Client: The target is antibiotic biosynthesis monooxygenase from Actinomycetes.

Target sequence: MPILHIEHSITDLDTWLTAFRKFAPAREQAGVLSADVYQPTTDPNYIWVNLHFATADAALQFRTFLMDVVWKSPEASPALAGTPRTEILTEVNF

Starting minibinder: MKRRARYERSSEGEEESAKFIIAFIKLFIILIIILSGGGDPESIMKIARSFIRWFRRKAREVDPEAARAIIRLMERILRRFEREARQ

Structure prediction before any mutation:
Amino acid sequence: MPILHIEHSITDLDTWLTAFRKFAPAREQAGVLSADVYQPTTDPNYIWVNLHFATADAALQFRTFLMDVVWKSPEASPALAGTPRTEILTEVNF
Amino acid sequence: MKRRARYERSSEGEEESAKFIIAFIKLFIILIIILSGGGDPESIMKIARSFIRWFRRKAREVDPEAARAIIRLMERILRRFEREARQ
């Protein structure tokens, strides 16, 4: 399944989590099937997110929604610091 | 010419186009509800206008006439929201 990977600096985890939980209905409507969230052990002000989609097209569309709508607004992304890095990932079998 | 032939090829394509547009309308409504819970009305209006710009870019590829109609509907919803927020 395709994954939209997102990583960026944050101001603080509590602010980020409050917004992340609040926007869960929007993610579900956009086709996000599940989410995994991590932080580097060496940097508490950084976040890693993997959002799972049924199709690559849904992942690409959601990325443009984040870039053009959500991340352009402090009200919709209150903990955003720096510039997000994103990738669309596919599973590699071994 | 190519657009007319493509436009007539599939009723399944028209149903998928309608589902696509409806999904955007649902996302718009959800976004407004979420932001109304604590946002400043002018900030909410700015986010909503950014959404409409994003939708316009996406929907032009699918159904430009329906996109214009839906944009007018979204704009009416925003005007009502703004009036209610000011009371």
């Amino acid at each position: 399944m395709p994954i939209l990977h997102i990583e960026h600096s944050i101001t603080d985890l509590d602010t980020w989590l409050t917004a992340f939980r609040k926007f869960a209905p929007a993610r579900e409507q956009a086709g996000v099937l599940s989410a995994d969230v991590y932080q580097p052990t060496t940097d508490p002000n950084y976040i890693w997110v993997n959002l799972h989609f049924a199709t690559a097209d849904a992942a690409l569309q959601f990325r443009t929604f984040l870039m053009d709508v959500v991340w352009k607004s402090p009200e919709a992304s209150p903990a955003l610091a720096g510039t997000p890095r994103t990738e669309i990932l596919t599973e590699v079998n071994f | 010419m190519k657009r007319r032939a493509r436009y007539e090829r599939s009723s399944e394509g028209e149903e998928e186009s309608a589902k696509f547009i409806i999904a955007f309308i649902k996302l718009f409504i959800i976004l407004i509800i979420i932001l109304s819970g604590g946002g400043d009305p002018e900030s909410i209006m700015k986010i909503a206008r950014s959404f409409i710009r994003w939708f316009r870019r996406k929907a032009r590829e699918v159904d430009p006439e329906a996109a214009r109609a839906i944009i007018r509907l979204m704009e009416r919803i925003l005007r009502r929201f703004e009036r209610e927020a000011r009371q």

Consultant: Every structure and binding effect discussed here is predicted by computation, not measured.

Client: Does Trp54Met improve binding to the target?

Consultant: Yes, predicted binding improves, and this variant becomes the working design. On the binder's second helix, Trp54 lies against the target's Gln61, Thr64, Phe65 and Val69 and hydrogen-bonds to Thr64. Methionine gives up that bond and Gln61 but reaches target Asp68, while binder Leu31 gains contact with Phe65 and binder Phe51 with Val69. A slimmer, flexible side chain may let its hydrophobic neighbours settle closer.

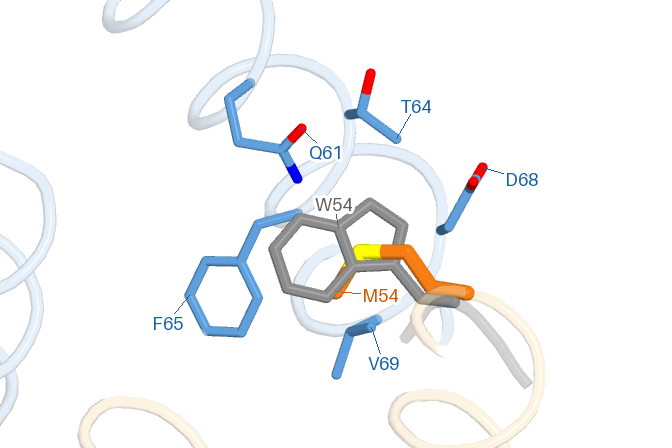
Trp54Met, with the old side chain gray, the new one orange, and target Gln61, Thr64, Phe65, Asp68 and Val69 blue. These views use one predicted model apiece and draw its polar contacts as dashes; only those that persist from model to model count as bonds in the text.

Client: What does Ala23Val/Ile34Leu/Phe51Leu do to binding?

Consultant: It greatly weakens predicted binding. In the working design, Ala23's backbone hydrogen-bonds to target Gln29, Ile34 meets target Lys22 and Phe23, and Phe51 meets target Phe65 and Val69. The variant cannot be placed reliably on the target. All the replacements are hydrophobic, so shape probably matters, but no single swap can be blamed.

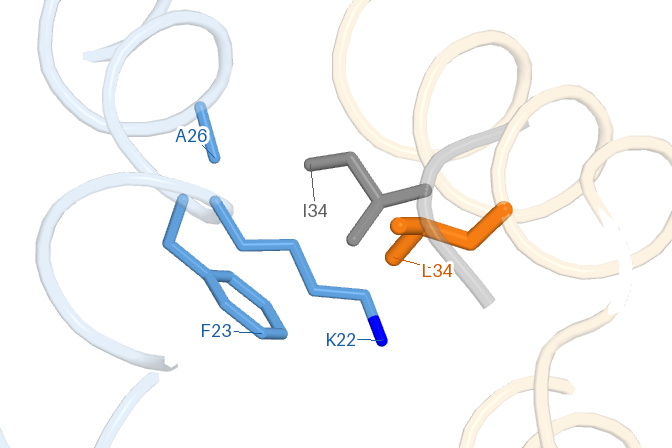
Ile34Leu near target Lys22, Phe23 and Ala26, with the variant overlaid on the earlier design's pose.

Client: Does Ile34Asp leave binding unchanged?

Consultant: No, computed binding falls sharply, and no dependable bound arrangement emerges. Ile34, on the binder's first helix, covers target Lys22 and Phe23. Aspartate might seem a partner for the lysine, but burying a short, charged group beside a phenyl ring probably costs more than any attraction repays.

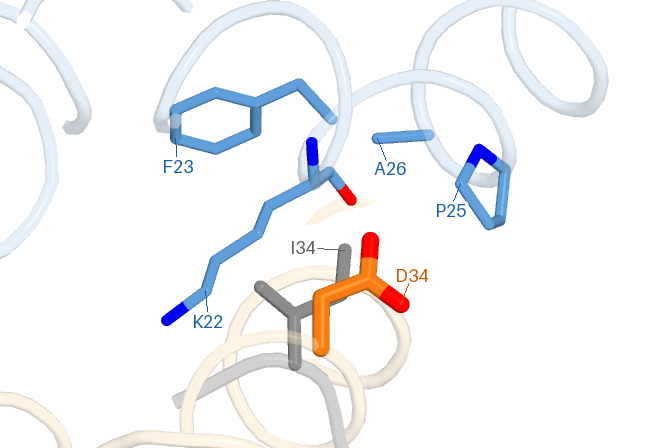
Ile34Asp with target Lys22, Phe23, Pro25 and Ala26.

Client: Categorise Gly39Ile: affinity-enhancing, affinity-reducing, or affinity-neutral.

Consultant: Affinity-enhancing in the prediction, so it joins the working design. Gly39 sits in a binder loop with no lasting target contact, whereas isoleucine rests against target Glu75. It plausibly extends the interface by covering the nonpolar stem of that glutamate.

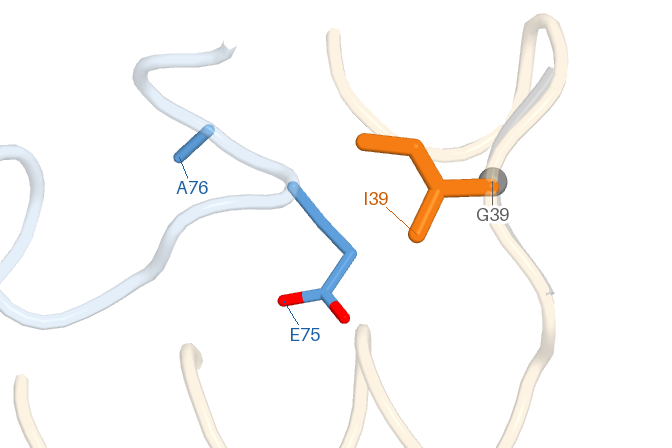
Gly39Ile with target Glu75 and Ala76.

Client: Is the Leu35Phe variant predicted to improve on the working design?

Consultant: No, it is a step backward. Leu35, on the binder's first helix, only grazes target Phe23 and Ala76, and phenylalanine presses against both. The added contact doesn't explain the decline, though the ring may be an awkward fit.

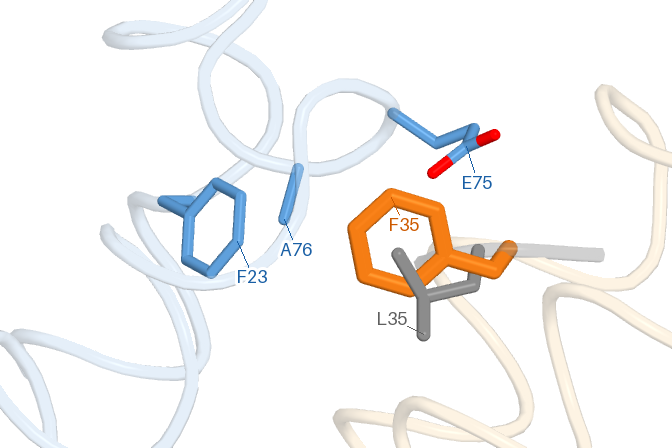
Leu35Phe with target Phe23, Glu75 and Ala76.

Client: Is binding lost with Leu31Phe?

Consultant: Yes, modelled binding declines steeply. Leu31, on the first helix, nestles against target Phe23 and Phe65. Phenylalanine keeps both and adds target Val70 and Ala76. Binder Ile34 also gains target Pro25, and binder Leu35 closes onto Phe23 and Ala76. Contacts alone don't account for the drop; perhaps the rigid ring strains a spot that leucine already fills.

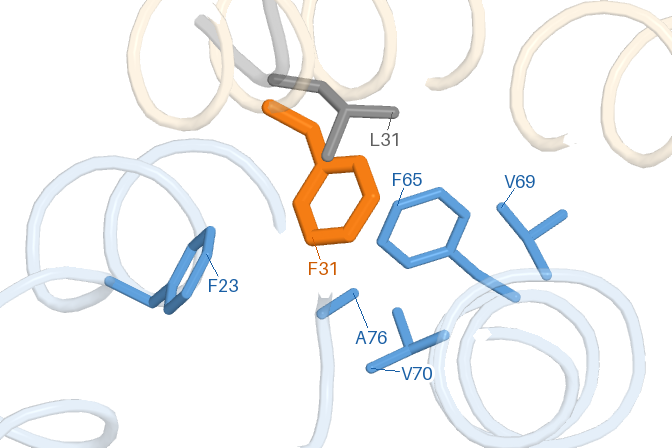
Leu31Phe with target Phe23, Phe65, Val69, Val70 and Ala76.

Client: Does Lys26Arg improve binding to the target?

Consultant: No, it's predicted to be roughly neutral, so Lys26 stays. Either side chain leans from the first helix onto target Gln29. Both are long and positively charged, which probably makes them interchangeable here.

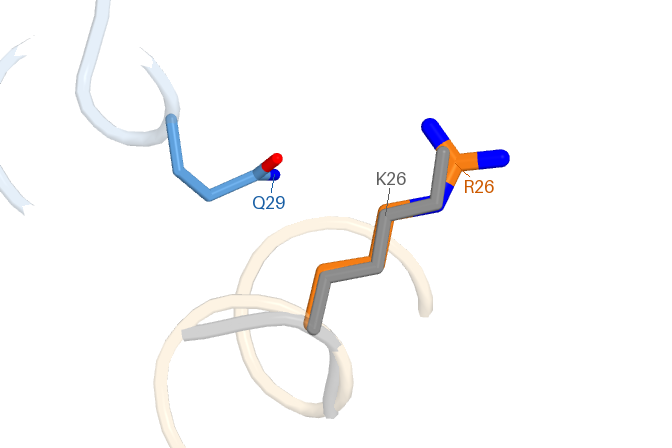
Lys26Arg with target Gln29.

Client: What does Lys26Ser/Ile47Ser/Ser50Asn do to binding?

Consultant: It severely weakens computed binding and leaves the binder's placement uncertain. Beforehand, Lys26 touches target Gln29, while Ile47 and Ser50 on the second helix touch target Ser73 and Val69, respectively. The new serines remove nonpolar surface, and asparagine puts a larger polar group near a valine. Any of these could hurt, and this variant can't separate them.

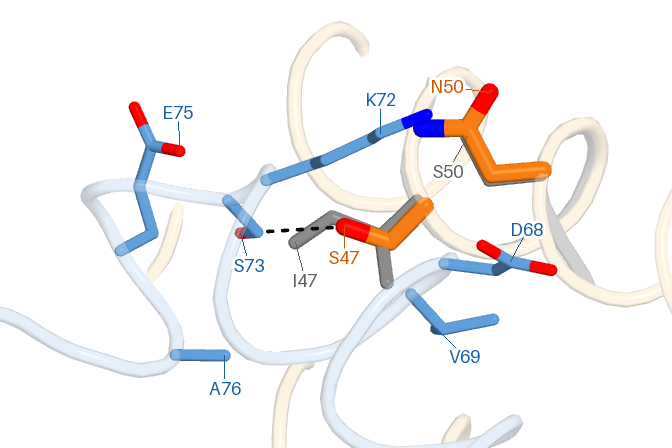
Ile47Ser/Ser50Asn with target Asp68, Val69, Lys72, Ser73, Glu75 and Ala76.

Client: Does Ser17Lys/Ile32Leu/Lys58Thr leave binding unchanged?

Consultant: No, predicted binding goes up, and all three swaps enter the working design. Positions 17 and 32, on the first helix, have no persistent target contact before or after. Position 58, on the second, only brushes target Gln61 as either residue. The contacts don't explain the gain, and no one swap can take the credit.

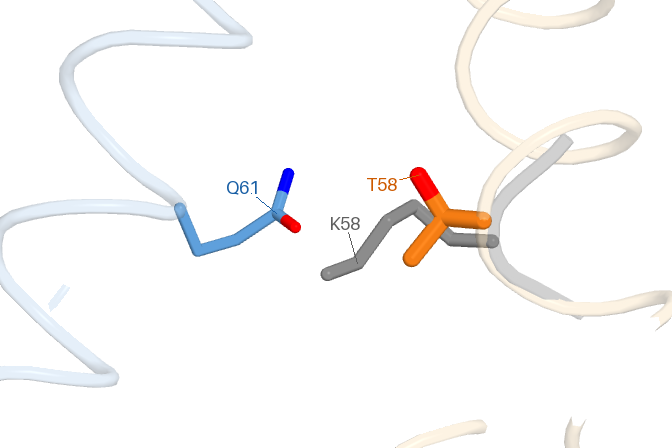
Lys58Thr with target Gln61.

Client: How would you categorise the effect of Ala69Gln on affinity?

Consultant: Affinity-neutral as modelled, and it isn't kept. The binder's position 69 lies on its third helix, where neither residue engages the target, so the added amide presumably has nothing to offer the interface.

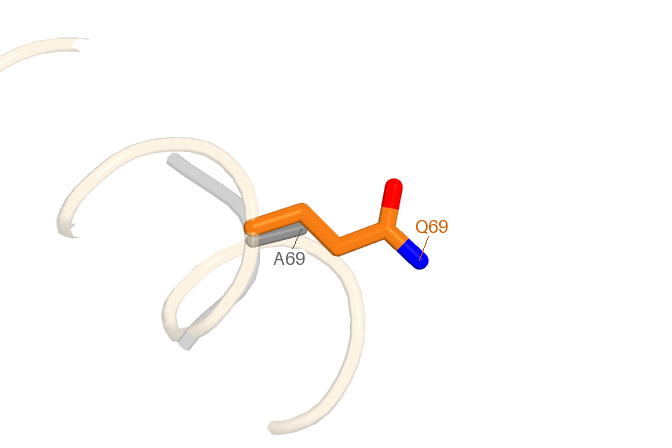
Ala69Gln, with no target residue near enough to draw.

Client: Is Phe51Met predicted to be an improvement on the working design?

Consultant: No, it's a setback. Methionine still reaches from the second helix to target Phe65 and Val69, but binder Phe24 loses its contact with target Gln61. The flat ring may fit this patch more snugly and help orient the binder. Methionine's benefit at nearby position 54 doesn't carry over.

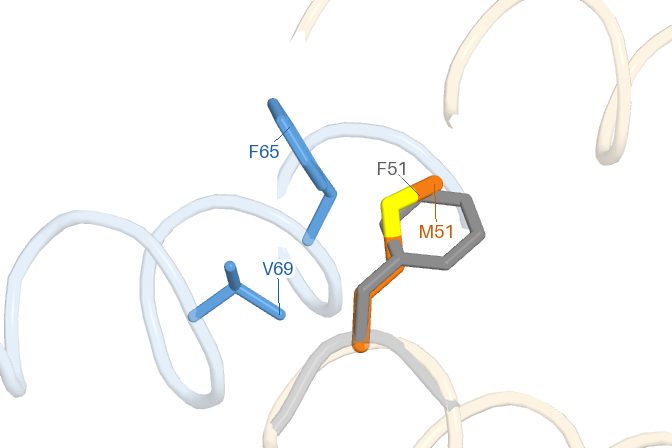
Phe51Met with target Phe65 and Val69.

Client: Is binding lost with Ser36Ala?

Consultant: No, it's expected to be preserved, though without a gain Ser36 remains. Neither residue at this first-helix position holds a contact with the target, which suggests the hydroxyl is dispensable.

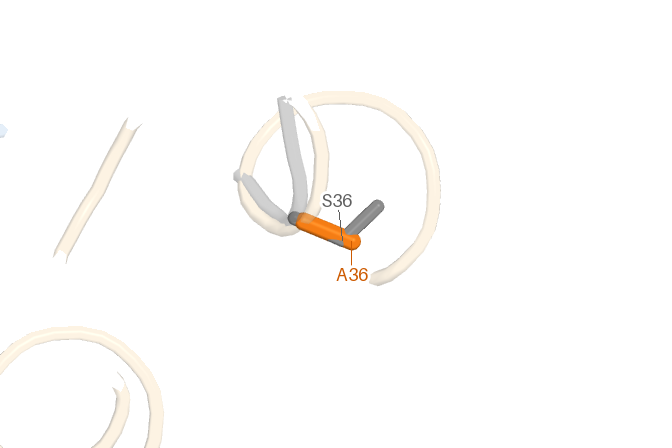
Ser36Ala, with no target residue close enough to show.

Client: Does Ile47Asn improve binding to the target?

Consultant: No, it makes predicted binding much worse, with no trustworthy model of the complex. Although binder Ile47 rests on a polar residue, target Ser73, it seems to be needed for its nonpolar bulk, whether at the interface or within the binder's fold. That also fits the earlier variant containing Ile47Ser.

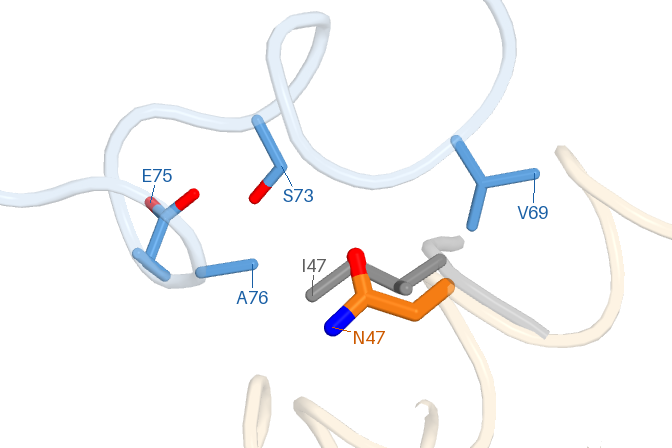
Ile47Asn near target Val69, Ser73, Glu75 and Ala76, with the variant overlaid on the earlier design's pose.

Client: What does Glu8Pro do to binding?

Consultant: Nothing notable; computed binding holds steady, and Glu8 is retained. Neither residue makes a sustained target contact. Proline tends to disrupt helices, but this early part of the first helix may be too far from the interface for that to matter.

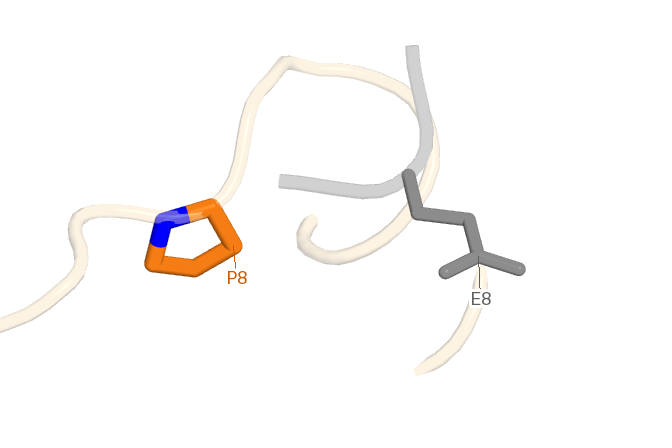
Glu8Pro, with the old binder overlaid on the new pose and no target residue near enough to draw.

Client: Does Arg57His leave binding unchanged?

Consultant: Yes, essentially unchanged in the prediction, so Arg57 stays. From the second helix it forms a salt bridge with target Asp68, while histidine makes no stable contact. The bridge apparently adds little, as often happens when water competes for both charges.

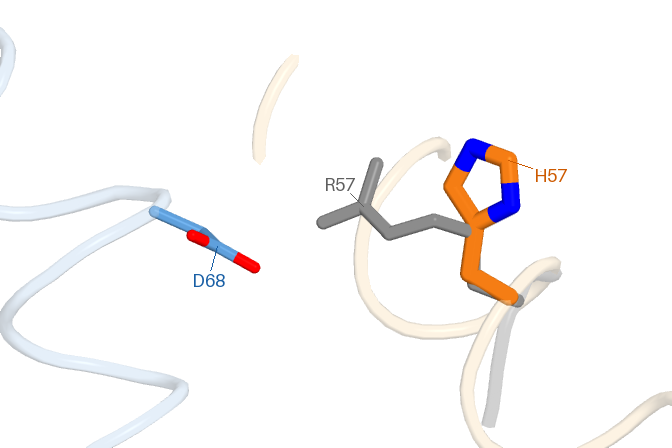
Arg57His with target Asp68.

Client: Categorise Ala23Asn: does it enhance affinity, reduce it, or neither?

Consultant: Predicted affinity stays about level, and the swap isn't adopted. This first-helix position hydrogen-bonds to target Gln29 through the backbone, and the bond survives with asparagine, probably because it doesn't depend on the side chain. That doesn't clear valine, which appears here only alongside other swaps.

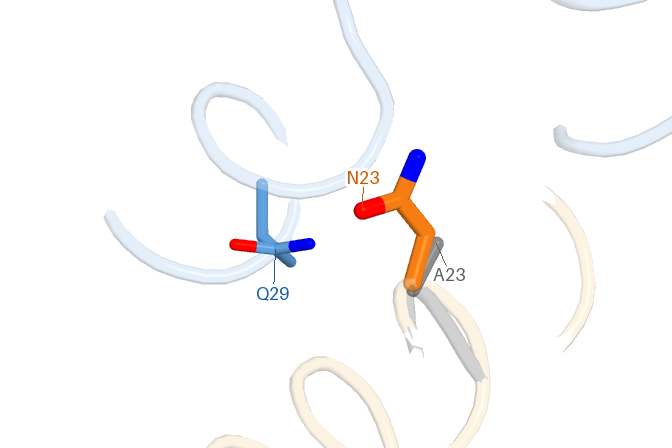
Ala23Asn with target Gln29.

Client: Is the Phe51Lys variant predicted to improve on the working design?

Consultant: No, it's a large step backward. Binder Phe51 sits against target Phe65 and Val69, and with lysine no convincing complex is found. A charge is likely costly on that hydrophobic patch. Together with the decline for methionine and the poor variant containing leucine, this suggests a preference for the aromatic ring.

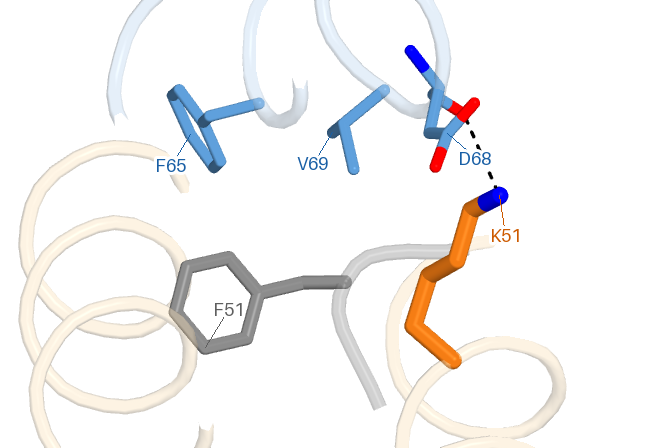
Phe51Lys with target Phe65, Asp68 and Val69.

Client: Which design comes out best overall?

Consultant: The one carrying Ser17Lys/Ile32Leu/Gly39Ile/Trp54Met/Lys58Thr. It is predicted to bind far better than the start, and its interface is modelled with confidence.

Its sequence: MKRRARYERSSEGEEEKAKFIIAFIKLFIILLIILSGGIDPESIMKIARSFIRMFRRTAREVDPEAARAIIRLMERILRRFEREARQ

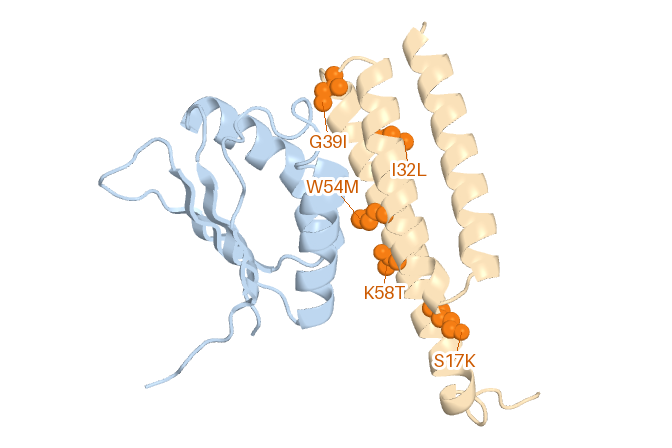
The whole final complex, with the target pale blue, the binder pale orange, and side chains that differ from the start as orange spheres.

Client: What does this target want from a binder?

Consultant: The predictions favor a closely fitted hydrophobic face across two helices. On the binder's first helix, Leu27, Ile30, Leu31 and Ile34 cover the target's Lys22 to Gln29 stretch, with both leucines reaching target Phe65. On the second, Ile47 meets target Ser73, while Phe51 and Met54 share target Phe65 and Val69.

They favor leucine over phenylalanine at binder positions 31 and 35, isoleucine at 34 and 47, an aromatic ring at 51, flexible methionine over tryptophan at 54, and isoleucine over glycine at loop position 39, beside target Glu75. There is more latitude at 23, 26 and 57, and at 8, 36 and 69 off the interface.

They argue against a charge at 34 or 51, a small polar residue at 47, and extra aromatic bulk at 31 or 35, even when it brings more contact with the target.